User: What is the target?

Model: It is a DUF1801 domain-containing protein from an Acidobacteriota bacterium, possibly just one domain of it.

User: Here is the target sequence: MATSSDFEAIFARLRSILAPHSVRLSVKADAPDHYCLEIPLSPKVNKGFPVGWVKIGRGYVSYHFMPVYMFPELRASISQKLRARMQGKSCFNFKVVDEDLFKELEQVTEKGFAIAKDAGYEP

And here is the starting nanobody: QVQLVESGGGLVQAGGSLRLSCAASGFTGGILYVAWYRQAPGKEREWVAAIALIYGSPKYADSVKGRFTISRDNAKNTVYLQMNSLKPEDTAVYYCYVVSGDGYWGQGTQVTVSA

The two are predicted to dock like this:
């Protein structure tokens, strides 16, 4: 797969979805090919919990967002087009820039963090 | 009002040079990624060159490496693509793409390289 391809564009864009949330979370990875946020330790969270991350792989850029797995109402709200990019219950794979899908993913991410905060997973 | 305006395209003979500009305005946040893409008639848009500003290194598609140079003028908030040793295969509409929170596309500028 081409090393100088859309993947860096996709990574930069998807990282921008997660990065604003770092003010309340732990940044466990911040590298050219991997950005990861964890929910920090608290009375309800007794082990570091990766909640969202983006990583450049060999064949695609993957975006992982655990609230999609954790909260059925969030998962149910995902469009058919975005759901077609899912692998498993919390991972979305992309090979090209698709701003419509990235805007939806941003909305899912905002909603998911809000639900997680209300449920006591975030400070 | 975010705007990206490309300029500098035109008609040039093979072996010639052109310099494309992408003027960025209206951004309130930091720019994380700038790139040039191109699309020839009947073909899919292809990535050409980029700077990931977090990481600082310019990168190029194999087809343009050694001939094209991407650069940036931070004071003018402008991205450039210097295109040397142009070939008819470089004929395309060239677009800039910028990530700053959202991703933004310019409207494109036509480059035509005659034999």
């Amino acid at each position: 797969m081409a090393t100088s391809s859309d993947f860096e564009a996709i990574f930069a864009r998807l990282r921008s979805i997660l990065a604003p949330h770092s003010v309340r979370l732990s940044v466990k990875a911040d590298a050219p090919d991997h950005y990861c946020l964890e929910i920090p330790l608290s009375p309800k969270v007794n082990k570091g919990f990766p909640v969202g991350w983006v990583k450049i792989g060999r064949g695609y850029v993957s975006y992982h967002f655990m609230p999609v797995y954790m909260f059925p109402e969030l998962r149910a709200s995902i469009s058919q087009k975005l759901r077609a990019r899912m692998q498993g219950k919390s991972c979305f794979n992309f090979k090209v820039v698709d701003e419509d899908l990235f805007k939806e993913l941003e909305q899912v991410t905002e909603k998911g963090f809000a639900i997680a905060k209300d449920a006591g997973y975030e400070p | 009002q975010v705007q990206l305006v490309e300029s500098g395209g035109g008609l040039v003979q093979a072996g010639g040079s052109l310099r494309l500009s992408c003027a960025a305005s209206g951004f309130t946040g930091g720019i994380l990624y700038v790139a040039w893409y191109r699309q020839a008639p009947g073909k899919e848009r292809e990535w050409v060159a980029a700077i990931a500003l977090i990481y600082g290194s310019p990168k190029y598609a194999d087809s343009v490496k050694g001939r094209f140079t991407i650069s940036r003028d931070n004071a003018k908030n402008t991205v450039y693509l210097q295109m040397n040793s142009l070939k008819p295969e470089d004929t395309a509409v060239y677009y800039c793409y910028v990530v700053s929170g959202d991703g933004y596309w310019g409207q494109g500028t036509q480059v035509t390289v005659s034999a």

Which site are we looking at?

Model: It spans helical target residues from S5 to S16 and at E99, F102 and E106, along with D30 and A31 in a strand and P32 and V97 in loops. Numbering runs sequentially along each chain, not by an antibody scheme. Every structure and binding change here is a computer prediction, with no lab measurement behind it.

User: What does L32→F in the binder's CDR1 do?

Model: The model cannot place the starting nanobody reliably, so L32 has no known partners. With the mutation, computed binding goes down. The placement remains uncertain, leaving no contacts to explain why.

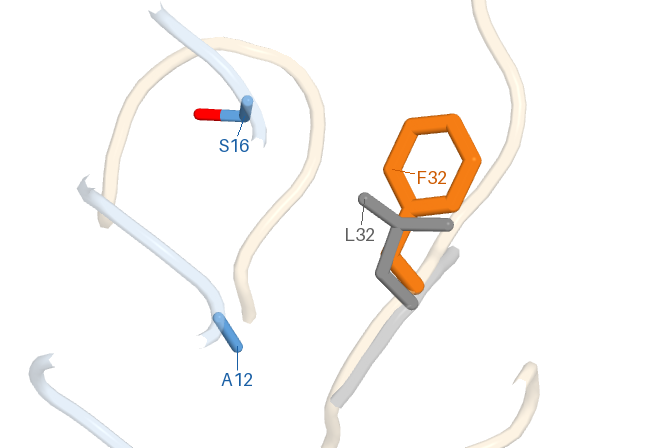
Binder L32→F near target A12 and S16, with the old side chain gray, the new one orange and target residues blue. These views use one predicted model apiece and draw its polar contacts as dashes; a bond that most other predictions lack is treated as absent in the text.

User: And D102→I in CDR3?

Model: D102 likewise has no dependable contacts. This design is less likely to bind, by the model. Trading the charge for a branched hydrocarbon leaves the docking unresolved.

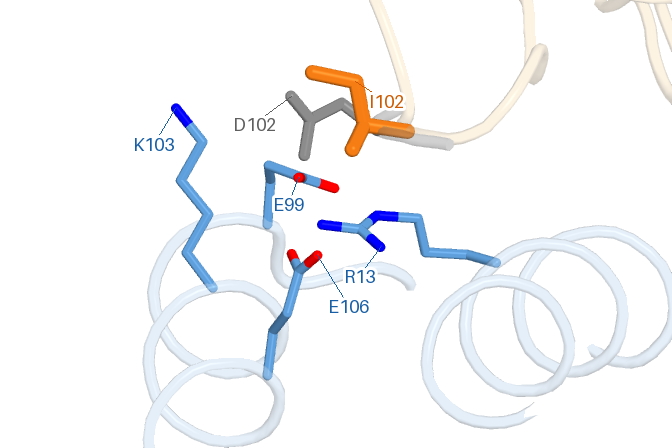
Binder D102→I with target R13, E99, K103 and E106.

User: What about V99→T, also in CDR3?

Model: What V99 touches in the starting design is unknown. Predicted affinity decreases, and with no trustworthy complex, the cause is unclear. The starting sequence remains the working design.

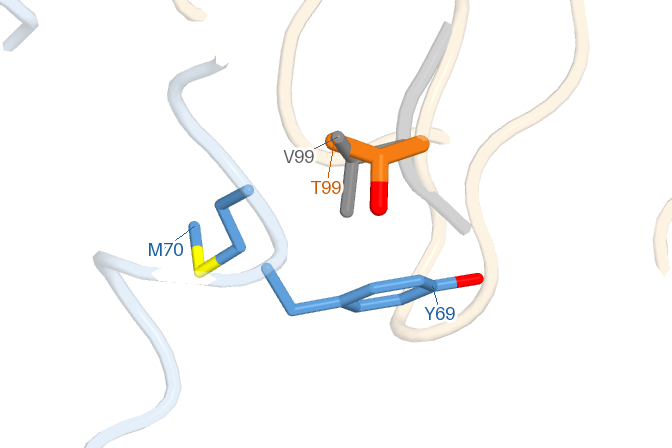
Binder V99→T near target Y69 and M70, with the old binder laid onto the new pose.

User: Suppose P58→I in CDR2 comes together with G101→S in CDR3.

Model: Neither original residue has an established partner. Computed binding goes up sharply, and the nanobody now takes a defined position. I58 makes no consistent target contact, while S101 only grazes target R13, S16 and E106. Replacing proline and glycine may change the loop shapes, but neither mutation can be credited alone. Both enter the working design.

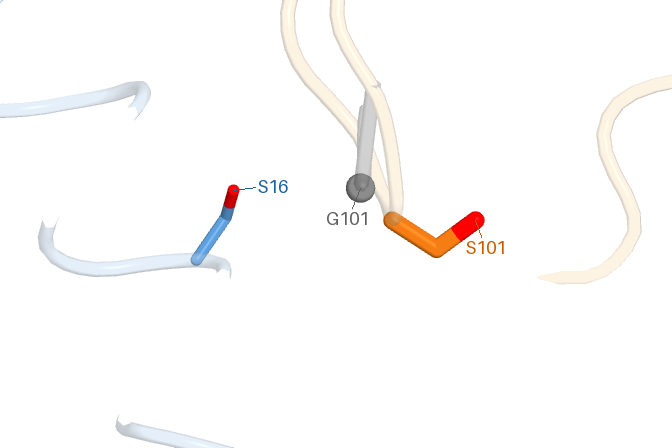
Binder G101→S beside target S16.

User: What happens with D102→G on that background?

Model: D102 forms salt bridges with target R13 and K103, but also lies near the like charges of target E99 and E106. Predicted affinity increases greatly, and the mutation is kept. G102 just brushes target R13. Relief from repulsion may outweigh the lost bridges. Isoleucine also removed the charge, though in a different background, so glycine's small size or flexibility could matter too.

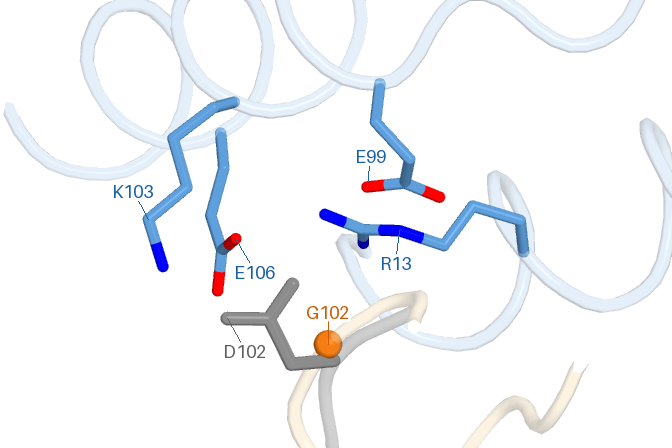
Binder D102→G with target R13, E99, K103 and E106.

User: How does Y33→I in CDR1 fare?

Model: Y33 lies against target E8, A9 and A12. The design is far less likely to bind, by the model, and loses its defined placement. A branched side chain probably cannot cover this alanine-rich helix face as a flat ring does.

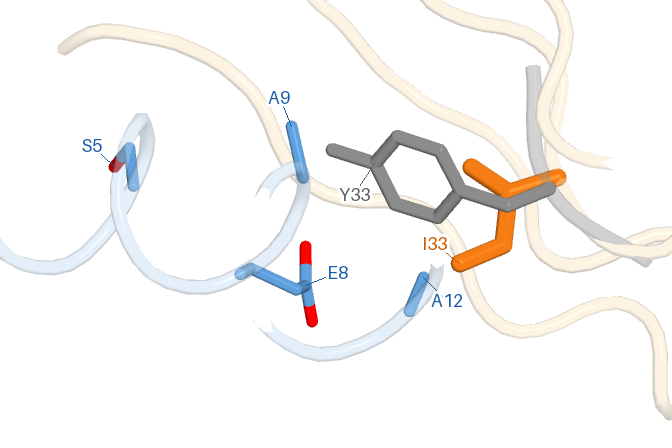
Binder Y33→I with target S5, E8, A9 and A12, the variant laid onto the earlier design's pose.

User: What does V99→T do in the current working design?

Model: Here V99 nestles against target A12 and R13. Computed binding goes down steeply, and the docking becomes uncertain. Threonine has nearly valine's shape, so the likely problem is a hydroxyl in a spot that suits a methyl group.

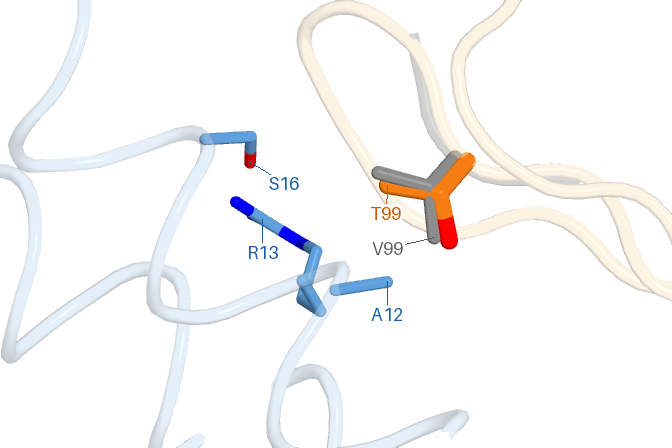
Binder V99→T with target A12, R13 and S16.

User: And I54→K in CDR2?

Model: I54 rests on target R15. There is a large decrease in predicted affinity, with no reliable placement left. Lysine would put a positive charge beside the arginine, plausibly turning a nonpolar contact into repulsion.

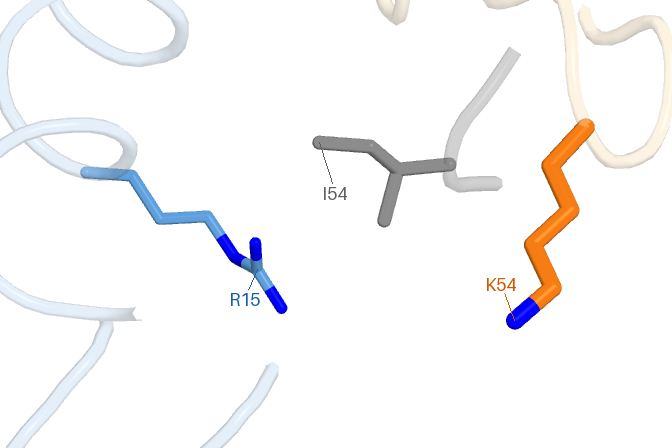
Binder I54→K beside target R15, the variant laid onto the earlier design's pose.

User: What about Y97→F in CDR3?

Model: Binder Y97 contacts target A9, V97 and E99, and hydrogen-bonds to that glutamate. Computed binding goes down. F97 still meets target A9 and V97 but loses E99, which gains a hydrogen bond from the backbone of binder G103. That new bond apparently does not make up for the missing hydroxyl.

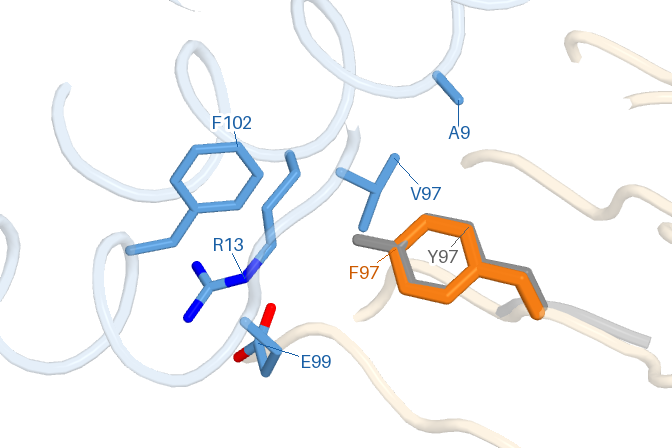
Binder Y97→F with target A9, R13, V97, E99 and F102.

User: Take Y55→H in CDR2 together with Y97→W.

Model: Y55 sits against target F11, A31 and P32, and hydrogen-bonds to R15, D30 and the backbone of A31. Binder Y97 has the contacts just described. The pair is much less likely to bind, by the model. H55 retains only the bond to target D30 and the contact with P32. W97 touches target R13 and V97, while target E99 again bonds to the binder's G103 backbone. Both positions lose hydrogen bonds, so either could be responsible.

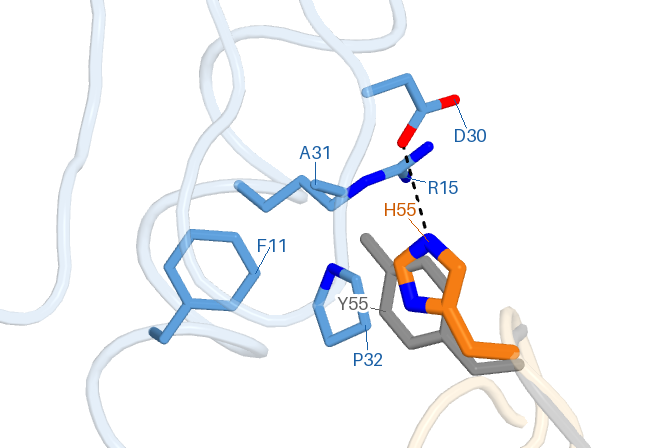
Binder Y55→H with target F11, R15, D30, A31 and P32.

User: How about V99→P with S100→L in CDR3?

Model: Binder V99 leans on target A12 and R13, and S100 skims target S16. Predicted affinity decreases substantially. The nanobody docks differently, with P99 against target M70 and its backbone hydrogen-bonded to target Y121, while L100 finds no regular partner. The loop may be reshaped, though the two mutations' effects cannot be separated.

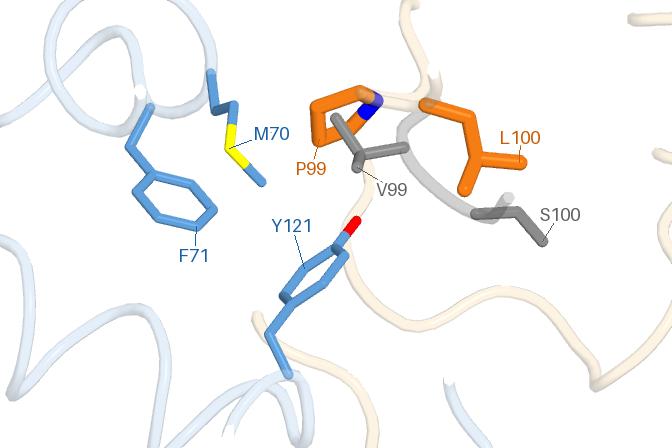
Binder V99→P and S100→L with target M70, F71 and Y121, the old binder laid onto the new pose.

User: What does L32→R in CDR1 do?

Model: L32 makes only glancing contact with target S16. Computed binding goes down a long way, and the model no longer settles on a placement. So light a contact hardly explains this. Charge near target R15 might hurt, or leucine might support the binder's own loop, which would also fit the phenylalanine result.

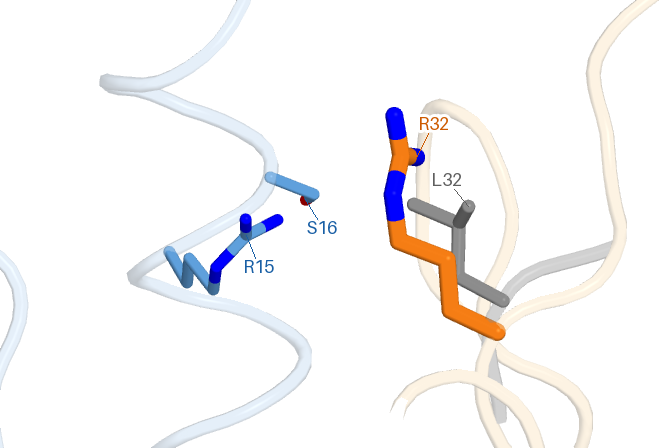
Binder L32→R near target R15 and S16.

User: And A52→N in CDR2?

Model: A52 is just within reach of target E8. This design is more likely to bind, by the model, and becomes the working design. N52 touches E8 just as lightly, but binder I54 now also rests on target A12. The benefit may be indirect, through a small adjustment of CDR2.

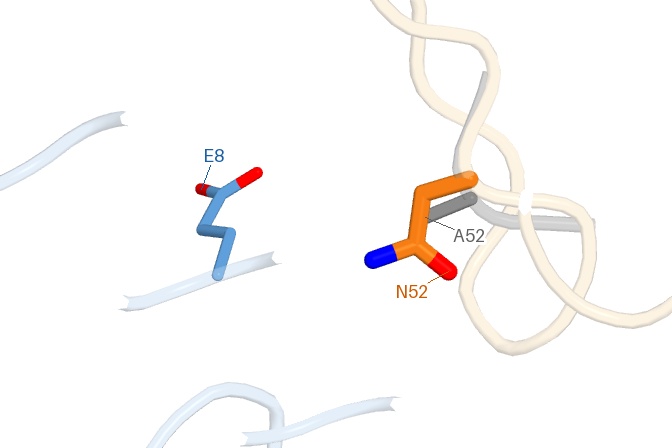
Binder A52→N beside target E8.

User: What if Y97→E is paired with S100→P?

Model: Binder Y97 still contacts target A9 and V97 and bonds to E99, while S100 grazes target S16. Predicted affinity decreases markedly, and no dependable complex emerges. Glutamate removes the ring and could repel target E99, while proline could distort CDR3. Either or both may be at fault.

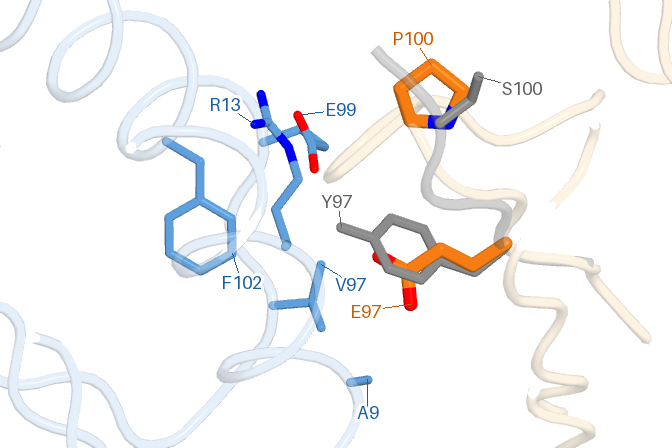
Binder Y97→E and S100→P with target A9, R13, V97, E99 and F102, the variant laid onto the earlier design's pose.

User: What about S101→K in CDR3?

Model: S101 has a faint contact with target E106. Computed binding stays about the same. K101 forms no lasting contact, despite the nearby glutamate, so it probably faces solvent. The working design keeps serine.

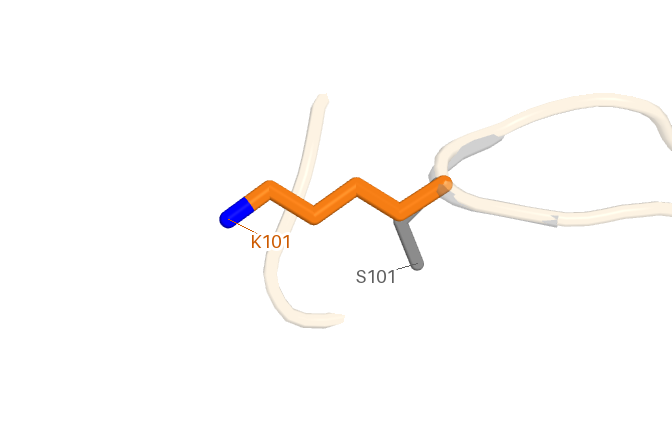
Binder S101→K, with no target residue close enough to be drawn.

User: And G103→I in the same loop?

Model: Binder G103 lightly touches target R13 and E99. By the model, the design is far less likely to bind. I103 presses against target R13, E99 and F102, and its backbone bonds to E99. However, binder Y97 loses target E99 and bonds to the backbone of target A9 instead, and binder W105 loses target V97. The added bulk seems to displace more valuable contacts than it creates.

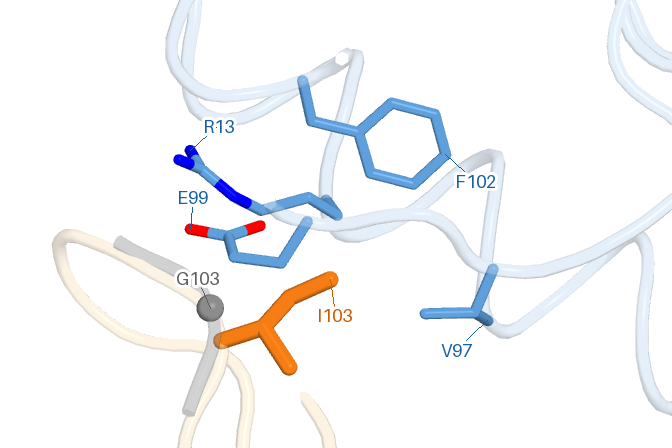
Binder G103→I with target R13, V97, E99 and F102.

User: How does Y33→F compare with the working design?

Model: Y33 covers target E8, A9 and A12. Predicted affinity is essentially unchanged. F33 covers the same residues, suggesting that the ring does the work and the hydroxyl is dispensable. Tyrosine stays.

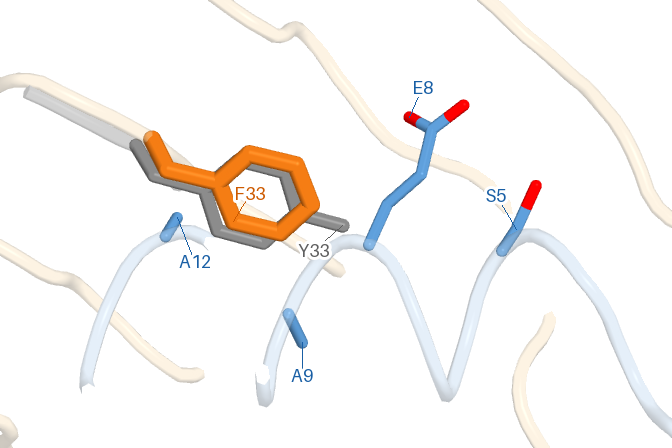
Binder Y33→F with target S5, E8, A9 and A12.

User: And Y33→H?

Model: The tyrosine again starts against target E8, A9 and A12. With histidine, computed binding goes down. H33 keeps those partners, but binder Y55 loses its contact with target F11. A smaller, more polar ring seems to seat the nanobody less well, though it does better than isoleucine.

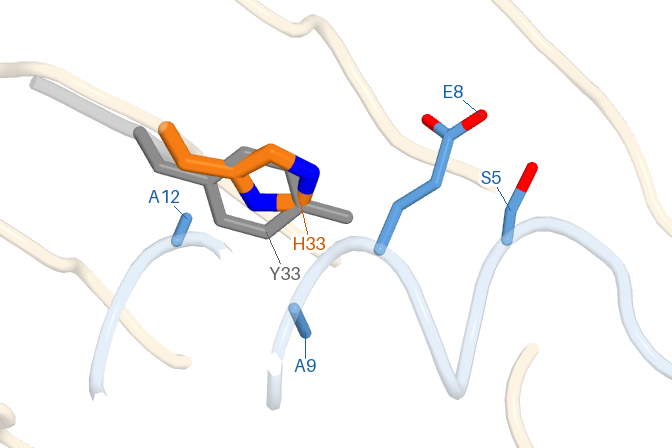
Binder Y33→H with target S5, E8, A9 and A12.

User: Which design is best overall?

Model: It is the one carrying A52→N, P58→I, G101→S and D102→G. Its predicted affinity is far above that of the start, and the model is confident about its interface.

Its sequence is: QVQLVESGGGLVQAGGSLRLSCAASGFTGGILYVAWYRQAPGKEREWVAAINLIYGSIKYADSVKGRFTISRDNAKNTVYLQMNSLKPEDTAVYYCYVVSSGGYWGQGTQVTVSA

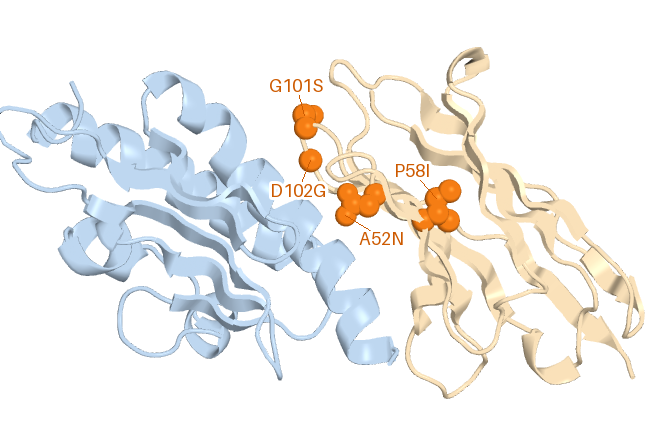
The whole final complex, with the target pale blue, the binder pale orange and side chains that differ from the start as orange spheres.

User: What does this target want from a binder?

Model: The predictions favor nonpolar cover for the target helix around A9 and A12. That means a tyrosine or phenylalanine ring at binder position 33, valine at 99, and isoleucine at 54, which also lies against target R15.

They favor tyrosines that combine close packing with hydrogen bonds on either side. Binder Y97 links target A9, V97 and E99, and its hydroxyl matters. Binder Y55 engages target F11, R15 and D30 through P32, although it is never changed alone.

Other modelled contacts go untested: binder Y37 hydrogen-bonds to target D6, W47 meets target S5, K59 forms a salt bridge with target E8, and W105 rests on target V97.

In the binder's loops, the predictions favor glycine at 102 and 103, asparagine at 52, and the I58 and S101 pair, though 101 also tolerates lysine. They count against positive charge at 32 or 54, a hydroxyl at 99, isoleucine or histidine at 33, bulk at 103, and aspartate at 102, where it sits near the target's glutamates.